Interviewer: The target is a DUF433 domain-containing protein, with this sequence: MEITLDPELEKFIRNQVQSGQYCSLDEAINVALRLLATQTLASQGINKTPNVCGGDACVGKTRIPVWSLVSDRRLGMSDPEILAAFPTLSAVDLVNAWVYAERHLEEIESAIRENEVIMETEVE

The starting minibinder is: SIRLLRALRIPFNDNDGNDKYYIEFPFRDGDRWEFLYMVFDANDRLIGIYDSADDFLPYDSLQ

Backbone model:
């Protein structure tokens, strides 16, 4: 198998081998591909289950829709703040949610638009 | 004065066949975000108020 790398990526990976971070180019490339595969498999931790949150995409086997997490992020919640507010979520769950949201932007935007509620309240 | 709050309306079903929804209200308590949950049935009747999702959304309800 032959591949063509962008010159900047080729320089980067060769420097990693030259610095002793990896024993060979083959090792460095295999590590990079394992990281990519792990990230890709992690994005499969999002499920659409009938009768759970109306069938919306949810994280793992929770009742936490991806669109609701995107809406929380737009409020200004950081990843650590979200993890603190939802103790059943892991950091991997949140990465899965963000990857899913980026790949399904229209679905997520439509769900937020349909389910976001603006309420008026008295403040003293 | 009136202050507008963003809340989320999230539908769910407890595997008992009854459609429900909850309203999730975010608020700040000092430097922390907290949530309040108001749970409604299909007829918009309030059936519960919770300060944690774990109290009304069983983690393993999807078995």
């Amino acid at each position: 198998m032959e591949i063509t790398l962008d010159p900047e990526l080729e320089k980067f990976i060769r420097n990693q081998v030259q610095s002793g971070q990896y024993c060979s180019l083959d090792e460095a490339i295999n590590v990079a591909l394992r990281l990519l595969a792990t990230q890709t498999l992690a994005s499969q931790g999002i499920n659409k289950t009938p009768n759970v949150c109306g069938g919306d995409a949810c994280v793992g086997k929770t009742r936490i829709p991806v669109w609701s997490l995107v809406s929380d992020r737009r409020l200004g919640m950081s990843d650590p703040e979200i993890l603190a507010a939802f103790p059943t979520l892991s950091a991997v769950d949140l990465v899965n949610a963000w990857v899913y949201a980026e790949r399904h932007l229209e679905e997520i935007e439509s769900a937020i638009r349909e389910n976001e509620v603006i309420m008026e309240t008295e403040v003293e | 004065s009136i202050r507008l709050l963003r809340a989320l309306r999230i539908p769910f079903n407890d595997n008992d066949g009854n459609d429900k929804y909850y309203i999730e209200f975010p608020f700040r308590d000092g430097d922390r975000w907290e949530f309040l949950y108001m749970v409604f049935d299909a007829n918009d009747r309030l059936i519960g108020i919770y300060d944690s999702a774990d109290d009304f959304l069983p983690y393993d309800s999807l078995q």

All structures and binding outcomes here come from computation rather than measurement.

Is a binder mutant with I2→L, P26→I and D31→S a downgrade from the starting baseline?

Designer: No, it is predicted to be a lateral move, so the baseline stays. Binder position 2, on the first strand, loses target E120, and loop position 31 loses a faint touch with target E81. On the second strand, isoleucine 26 meets target L75 as proline does. The binder's W33 gains a hydrogen bond to target E81 while its N-terminus loses backbone bonds, so gains and losses may cancel.

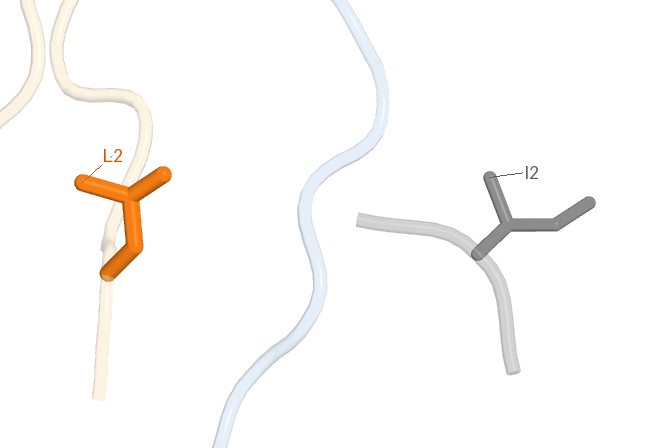
I2→L, with the old binder laid onto the new pose, old side chain gray and new orange; target residues, otherwise blue, are too distant to appear. Only one of the repeated predictions is pictured each time, with dashes for its possible hydrogen bonds; a bond that most other predictions lack is treated as absent in the text.

Interviewer: Would you label A42→S with S52→N a gain, a loss or neutral?

Designer: Neutral for predicted binding, and neither is kept. Both sit in binder loops and have no stable contact with the target before or after.

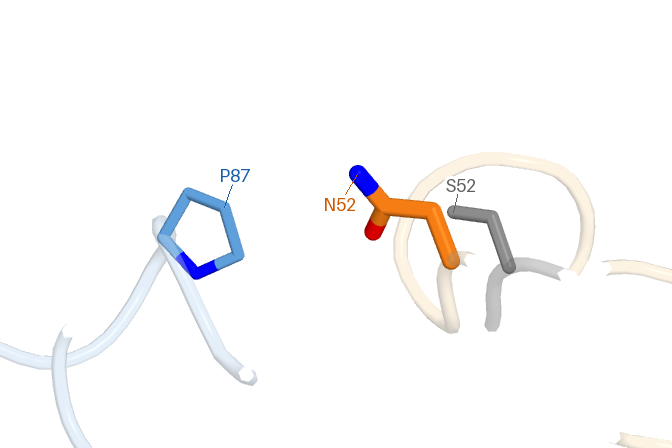
S52→N, shown with target P87.

Interviewer: Does E24→R with S61→P improve recognition of the target?

Designer: Yes, predicted recognition improves greatly, and this becomes the baseline. The binder's E24, on the second strand, puts a negative charge beside target D72. Arginine turns that repulsion into a salt bridge, while binder R6 switches its own bridge from target D72 to E116. The change at loop position 61 gives up a light touch with target R63. Charge reversal is the likelier cause, though the changes are not separated.

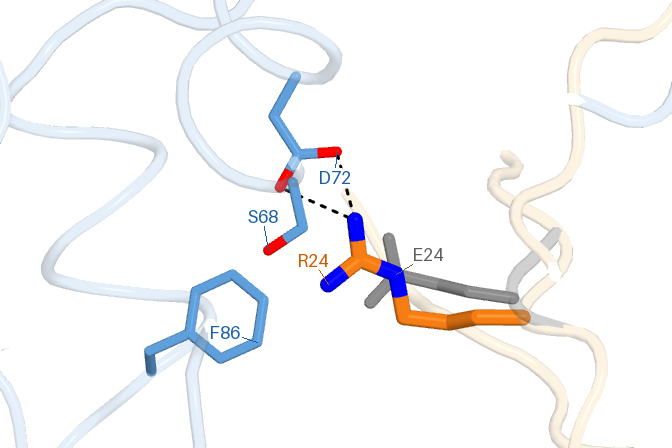
E24→R, with target S68, D72 and F86.

Interviewer: Is N13→Q with F35→L a step down from that baseline?

Designer: Yes, a predicted downgrade, so it is dropped. Binder position 13 touches target N51 either way. On the third strand, leucine 35 keeps target F86 but trades M77 for A85. The smaller side chain may fill this hydrophobic patch less well than an aromatic ring.

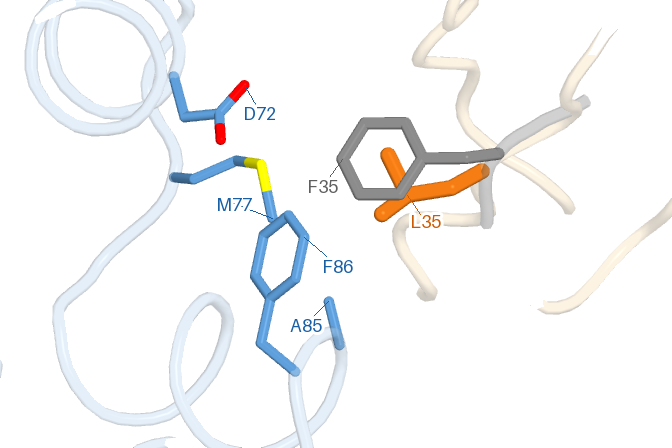
F35→L, with target D72, M77, A85 and F86.

Interviewer: Gain, loss or neutral for S1→Q, L4→Y and W33→R?

Designer: A large predicted loss, with no reliable placement of the binder. In the baseline, binder S1 hydrogen-bonds to target V123, L4 rests on target I118 and E120, and W33 covers target L75, M77 and E81. Arginine might suit the glutamate, but probably replaces tryptophan's broad nonpolar face poorly. Any of the changes could contribute.

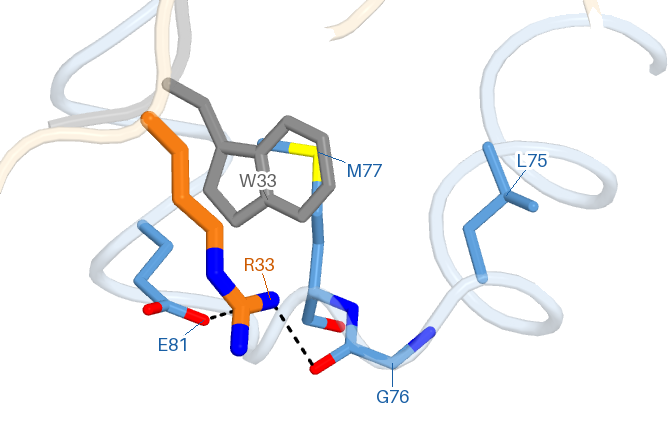
W33→R, with target L75, M77 and E81.

Interviewer: Do L5→E and L62→Y give better recognition?

Designer: No, modelled recognition worsens. Binder position 5 loses its backbone bond to target M119, and the N-terminus lets go of target V123 and E120. In the binder's tail, tyrosine 62 only grazes target K61, where leucine sits against it. Glutamate may be unwelcome beside the target's acidic C-terminal stretch.

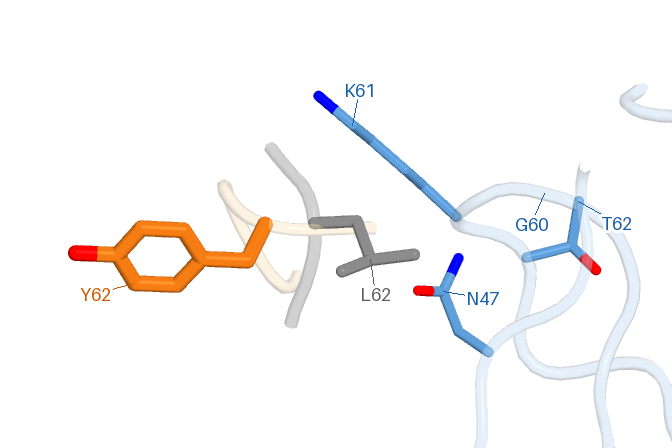
L62→Y, with target N47, K61 and T62.

Interviewer: Should R3→H with P26→F count as a downgrade?

Designer: Yes, a severe one in the prediction, leaving the binding mode uncertain. Baseline R3 pairs its backbone with target T121 and touches target V123, while binder P26 meets target L75. Phenylalanine could be too bulky there, or histidine could disturb the strand pairing, but there are no trustworthy new contacts to decide it.

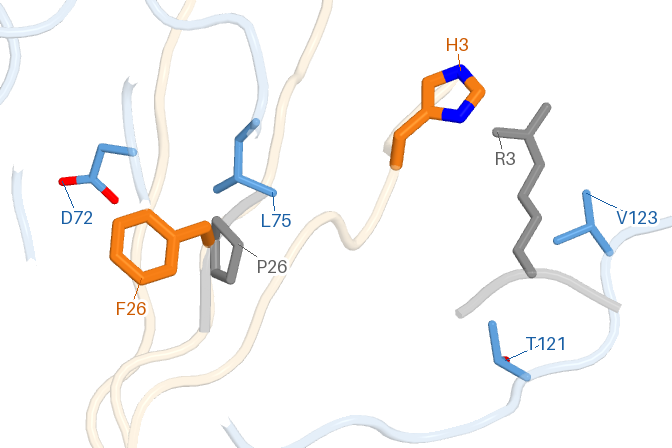
R3→H and P26→F laid onto the earlier pose, with target D72, L75, T121 and V123.

Interviewer: How would you label R3→M, R9→Q and F35→W?

Designer: A large loss in expected binding, with no convincing complex. The binder's R3 and R9 normally make backbone bonds to target T121 and N115. Replacing both removes positive charge near an acidic stretch, which may matter, and tryptophan may crowd the spot where binder F35 meets target M77 and F86.

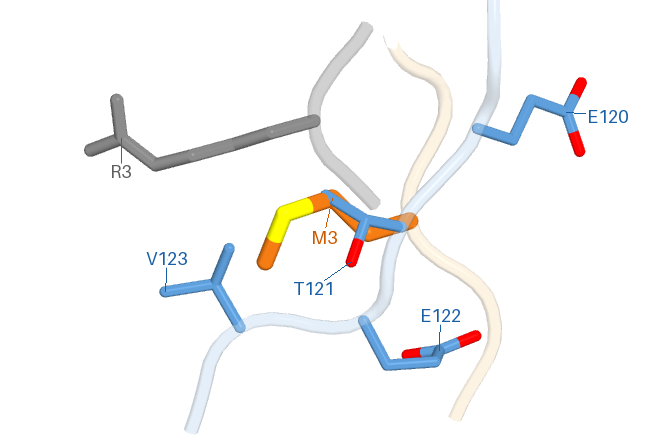
R3→M laid onto the earlier pose, with target E120, T121, E122 and V123.

Interviewer: Does L5→F with L8→F improve recognition?

Designer: No, predicted recognition worsens sharply, and the binder finds no dependable position. Baseline L5 bonds to the backbone of target M119, and L8 nestles among target W67, S68, S71 and E116. Phenylalanine is also hydrophobic, but its rigid ring may not fit a space that suits leucine.

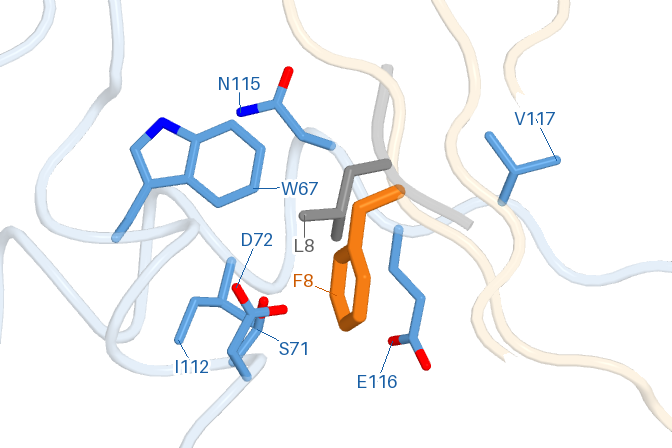
L8→F, with target residues including W67, S71 and E116.

Interviewer: Is the mutant with P11→R, N13→Q and A53→P a downgrade?

Designer: No, a predicted upgrade, and all three enter the baseline. On the binder's first strand, P11 simply leans on target C53. Arginine makes a backbone hydrogen bond with it and a salt bridge to target D56. Proline lacks a backbone NH and suits strands poorly, so this change plausibly helps in both shape and charge, although it is not isolated. Binder position 13 still touches target N51, and loop position 53 makes no lasting contact.

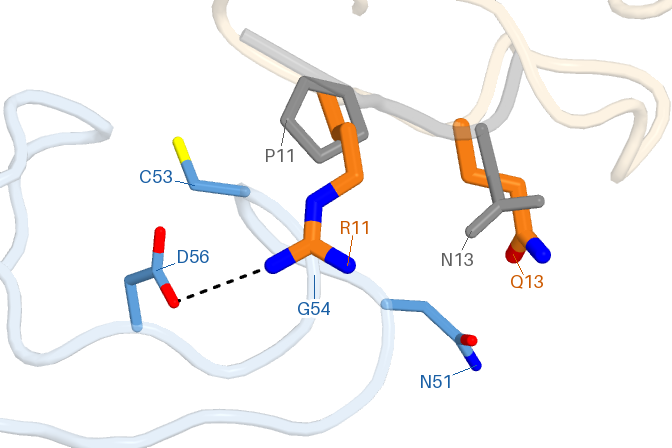
P11→R and N13→Q, with target N51, C53, G54 and D56.

Interviewer: What is the label for S1→Y, I2→W and R9→L?

Designer: A large predicted loss. Binder position 1 gives up its hydrogen bonds to target V123, and position 2 moves from target E120 to E124. Leucine 9 retains a bond to target N115 through its backbone but cannot supply arginine's side-chain bond. Binder R11 also loses its backbone bond to target C53, suggesting a disturbance along the strand.

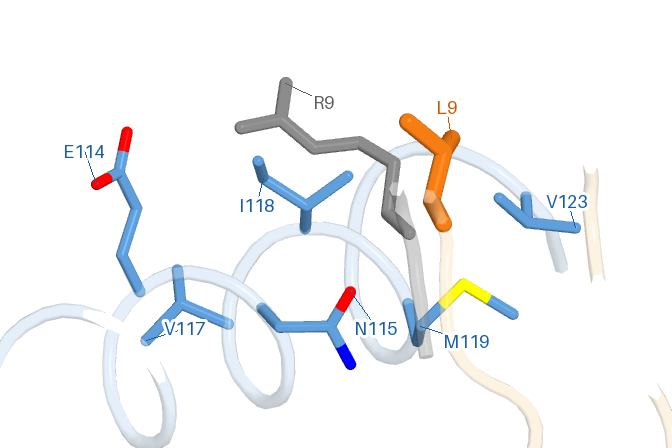
R9→L, with target residues including E114, N115 and V117.

Interviewer: Is recognition better with L8→W and W33→S?

Designer: No, it is predicted to be far worse, with no credible docking. Tryptophan may overfill binder L8's site by target W67 and S71, while serine is probably too small to replace binder W33 against target M77 and E81. Either could be responsible.

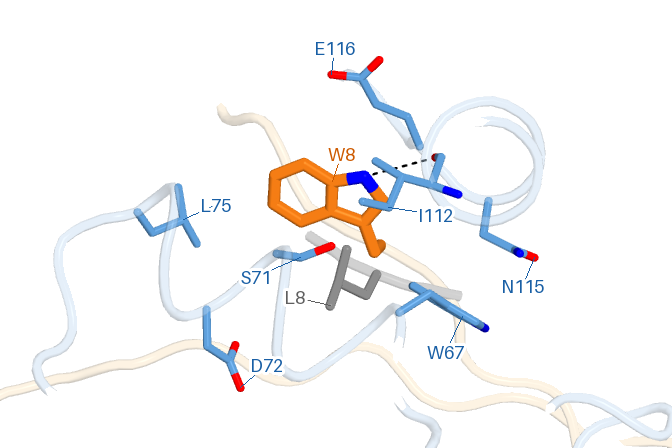
L8→W, with target residues including W67, S71 and E116.

Interviewer: Would I2→H with R24→N be a downgrade?

Designer: Yes, a large computed downgrade. Histidine 2 keeps target E120 and adds contact with target T121 and a hydrogen bond to E122. Asparagine 24, however, loses the salt bridge to target D72 and the contact with target F86. Binder R6 returns from target E116 to D72, apparently without compensating. This supports a long, positive side chain at binder position 24.

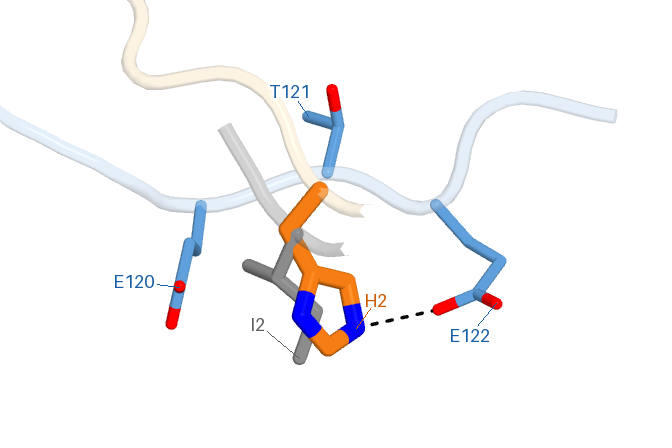
I2→H, with target E120, T121 and E122.

Interviewer: Are L5→F, A7→L and F35→M together a gain, a loss or neutral?

Designer: A large loss in modelled binding, which the contacts explain poorly. Binder positions 5 and 7 keep their backbone bonds, and methionine 35 still meets target M77 and F86. Leucine 7 now lies against target M119, while binder positions 5 and 25 lose their side-chain contact with it, perhaps through crowding.

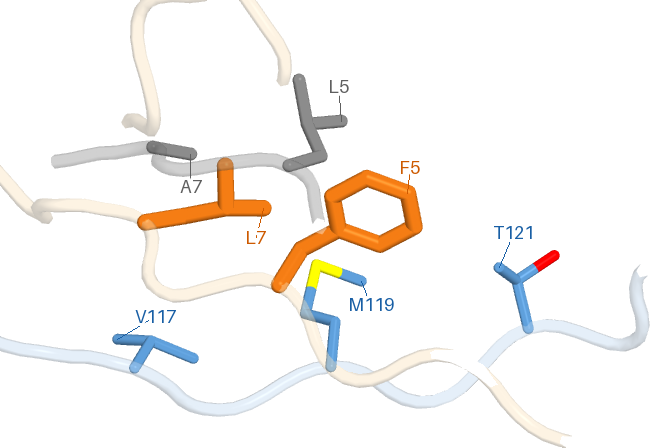
L5→F and A7→L, with target V117, M119 and T121.

Interviewer: Do A7→E, P58→E and L62→E improve recognition?

Designer: No, predicted recognition falls steeply. Glutamate 7 keeps the backbone bond to target V117, but neighbouring binder L8 slips off target S68 and S71. Binder loop positions 58 and 62 lose target R63 and K61, respectively. Placing acids near basic residues does not guarantee salt bridges.

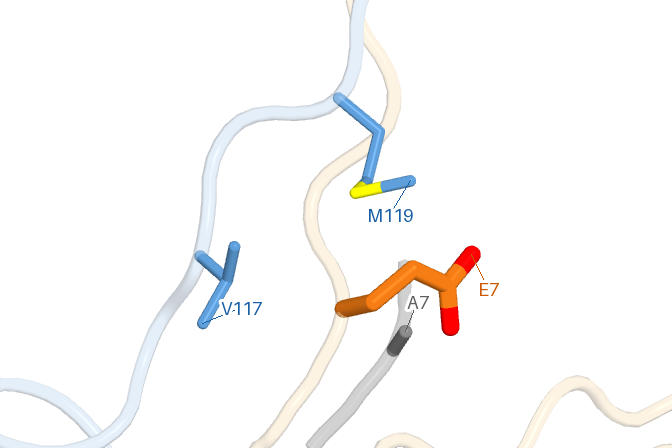
A7→E, with target V117 and M119.

Interviewer: Is R11→S with L57→D a step down?

Designer: Yes, a long way down in predicted binding. Aspartate 57, in a binder loop, turns a faint touch with target R63 into a salt bridge, though binder P58 loses that arginine. Serine 11 only brushes target C53 and G54, losing the backbone bond and the bridge to target D56. The new bridge seems a poor exchange.

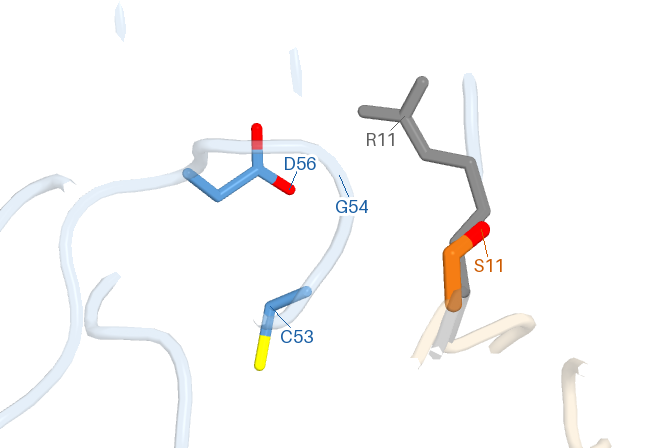
R11→S, with target C53, G54 and D56.

Interviewer: How would you label P58→D alone?

Designer: A predicted loss. Proline rests against target R63, whereas aspartate finds no stable partner, and binder I10 loses target C53. Proline's ring probably provides both a contact surface and stiffness for the loop.

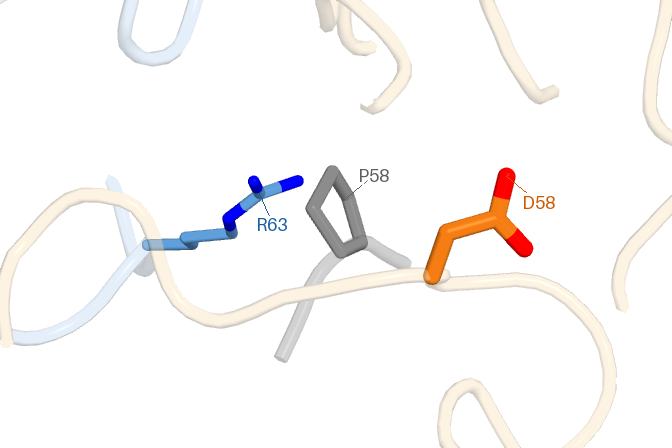
P58→D, with target R63.

Interviewer: Does P26→I alone improve recognition?

Designer: Yes, predicted recognition improves, making this the baseline. Proline touches only target L75, while isoleucine also reaches target M77. Its branched, nonpolar side chain probably suits both the strand and this patch. The pose shifts: binder R6 gains target S71 and L75, while binder S1 and I2 release target V123 and E120. The earlier mutant containing this change is neutral, so its companions or its different baseline may mask the benefit.

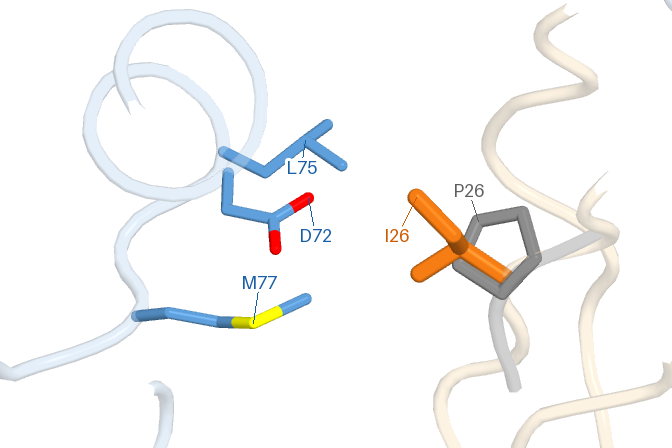
P26→I, with target D72, L75 and M77.

Interviewer: Should Y59→L be considered a downgrade?

Designer: No, the prediction is essentially level, and tyrosine stays. In this binder loop, leucine keeps target T88 but loses target K61 and T62, while binder L62 picks up target V52. The ring's extra reach appears dispensable or compensated.

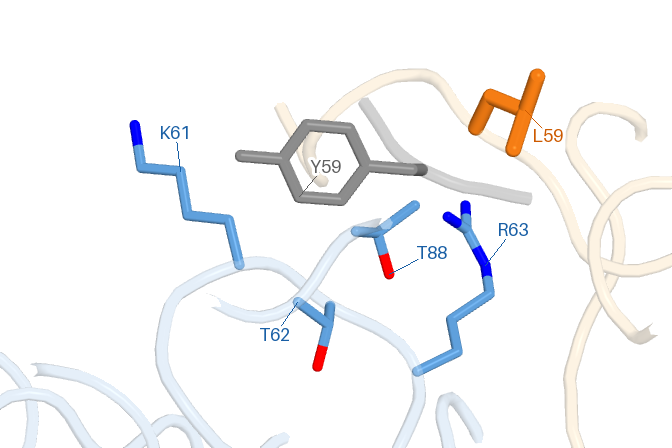
Y59→L, with target K61, T62, R63 and T88.

Interviewer: Which design comes out best overall?

Designer: The one carrying P11→R, N13→Q, E24→R, P26→I, A53→P and S61→P. It has a confidently modelled interface and is predicted to bind far better than the start.

Its sequence is: SIRLLRALRIRFQDNDGNDKYYIRFIFRDGDRWEFLYMVFDANDRLIGIYDSPDDFLPYDPLQ

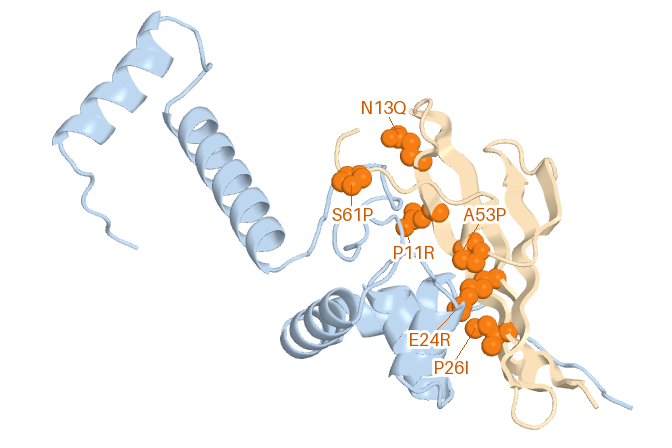
The final complex, with target pale blue, binder pale orange and side chains that differ from the start as orange spheres.

Interviewer: What does this target want from a binder?

Designer: The predictions favor a first strand that pairs backbone to backbone, with binder A7, R9 and Q13 meeting target V117, N115 and V52. Between them, medium-sized aliphatic side chains at binder positions 8 and 10 lie against target W67. The N-terminal contacts seem less essential, since the best design does without them.

They also favor arginines at binder positions 11 and 24, facing target D56 and D72, and hydrophobic cover for the target's L75, M77 and A85, supplied by the binder's branched I26 and aromatic W33 and F35. In the binder's loop, proline 58 suits target R63, while position 59 accepts tyrosine or leucine.

The clearest thing to avoid is aspartate at binder position 58. Mutants with several changes also argue, less directly, against an acid at 24, bulkier residues at 5, 7 and 8, removing the arginines at 9, 11 and 24, and replacing W33 or F35. Added charge is favored where it forms a salt bridge while preserving the nearby backbone pairing and hydrophobic fit.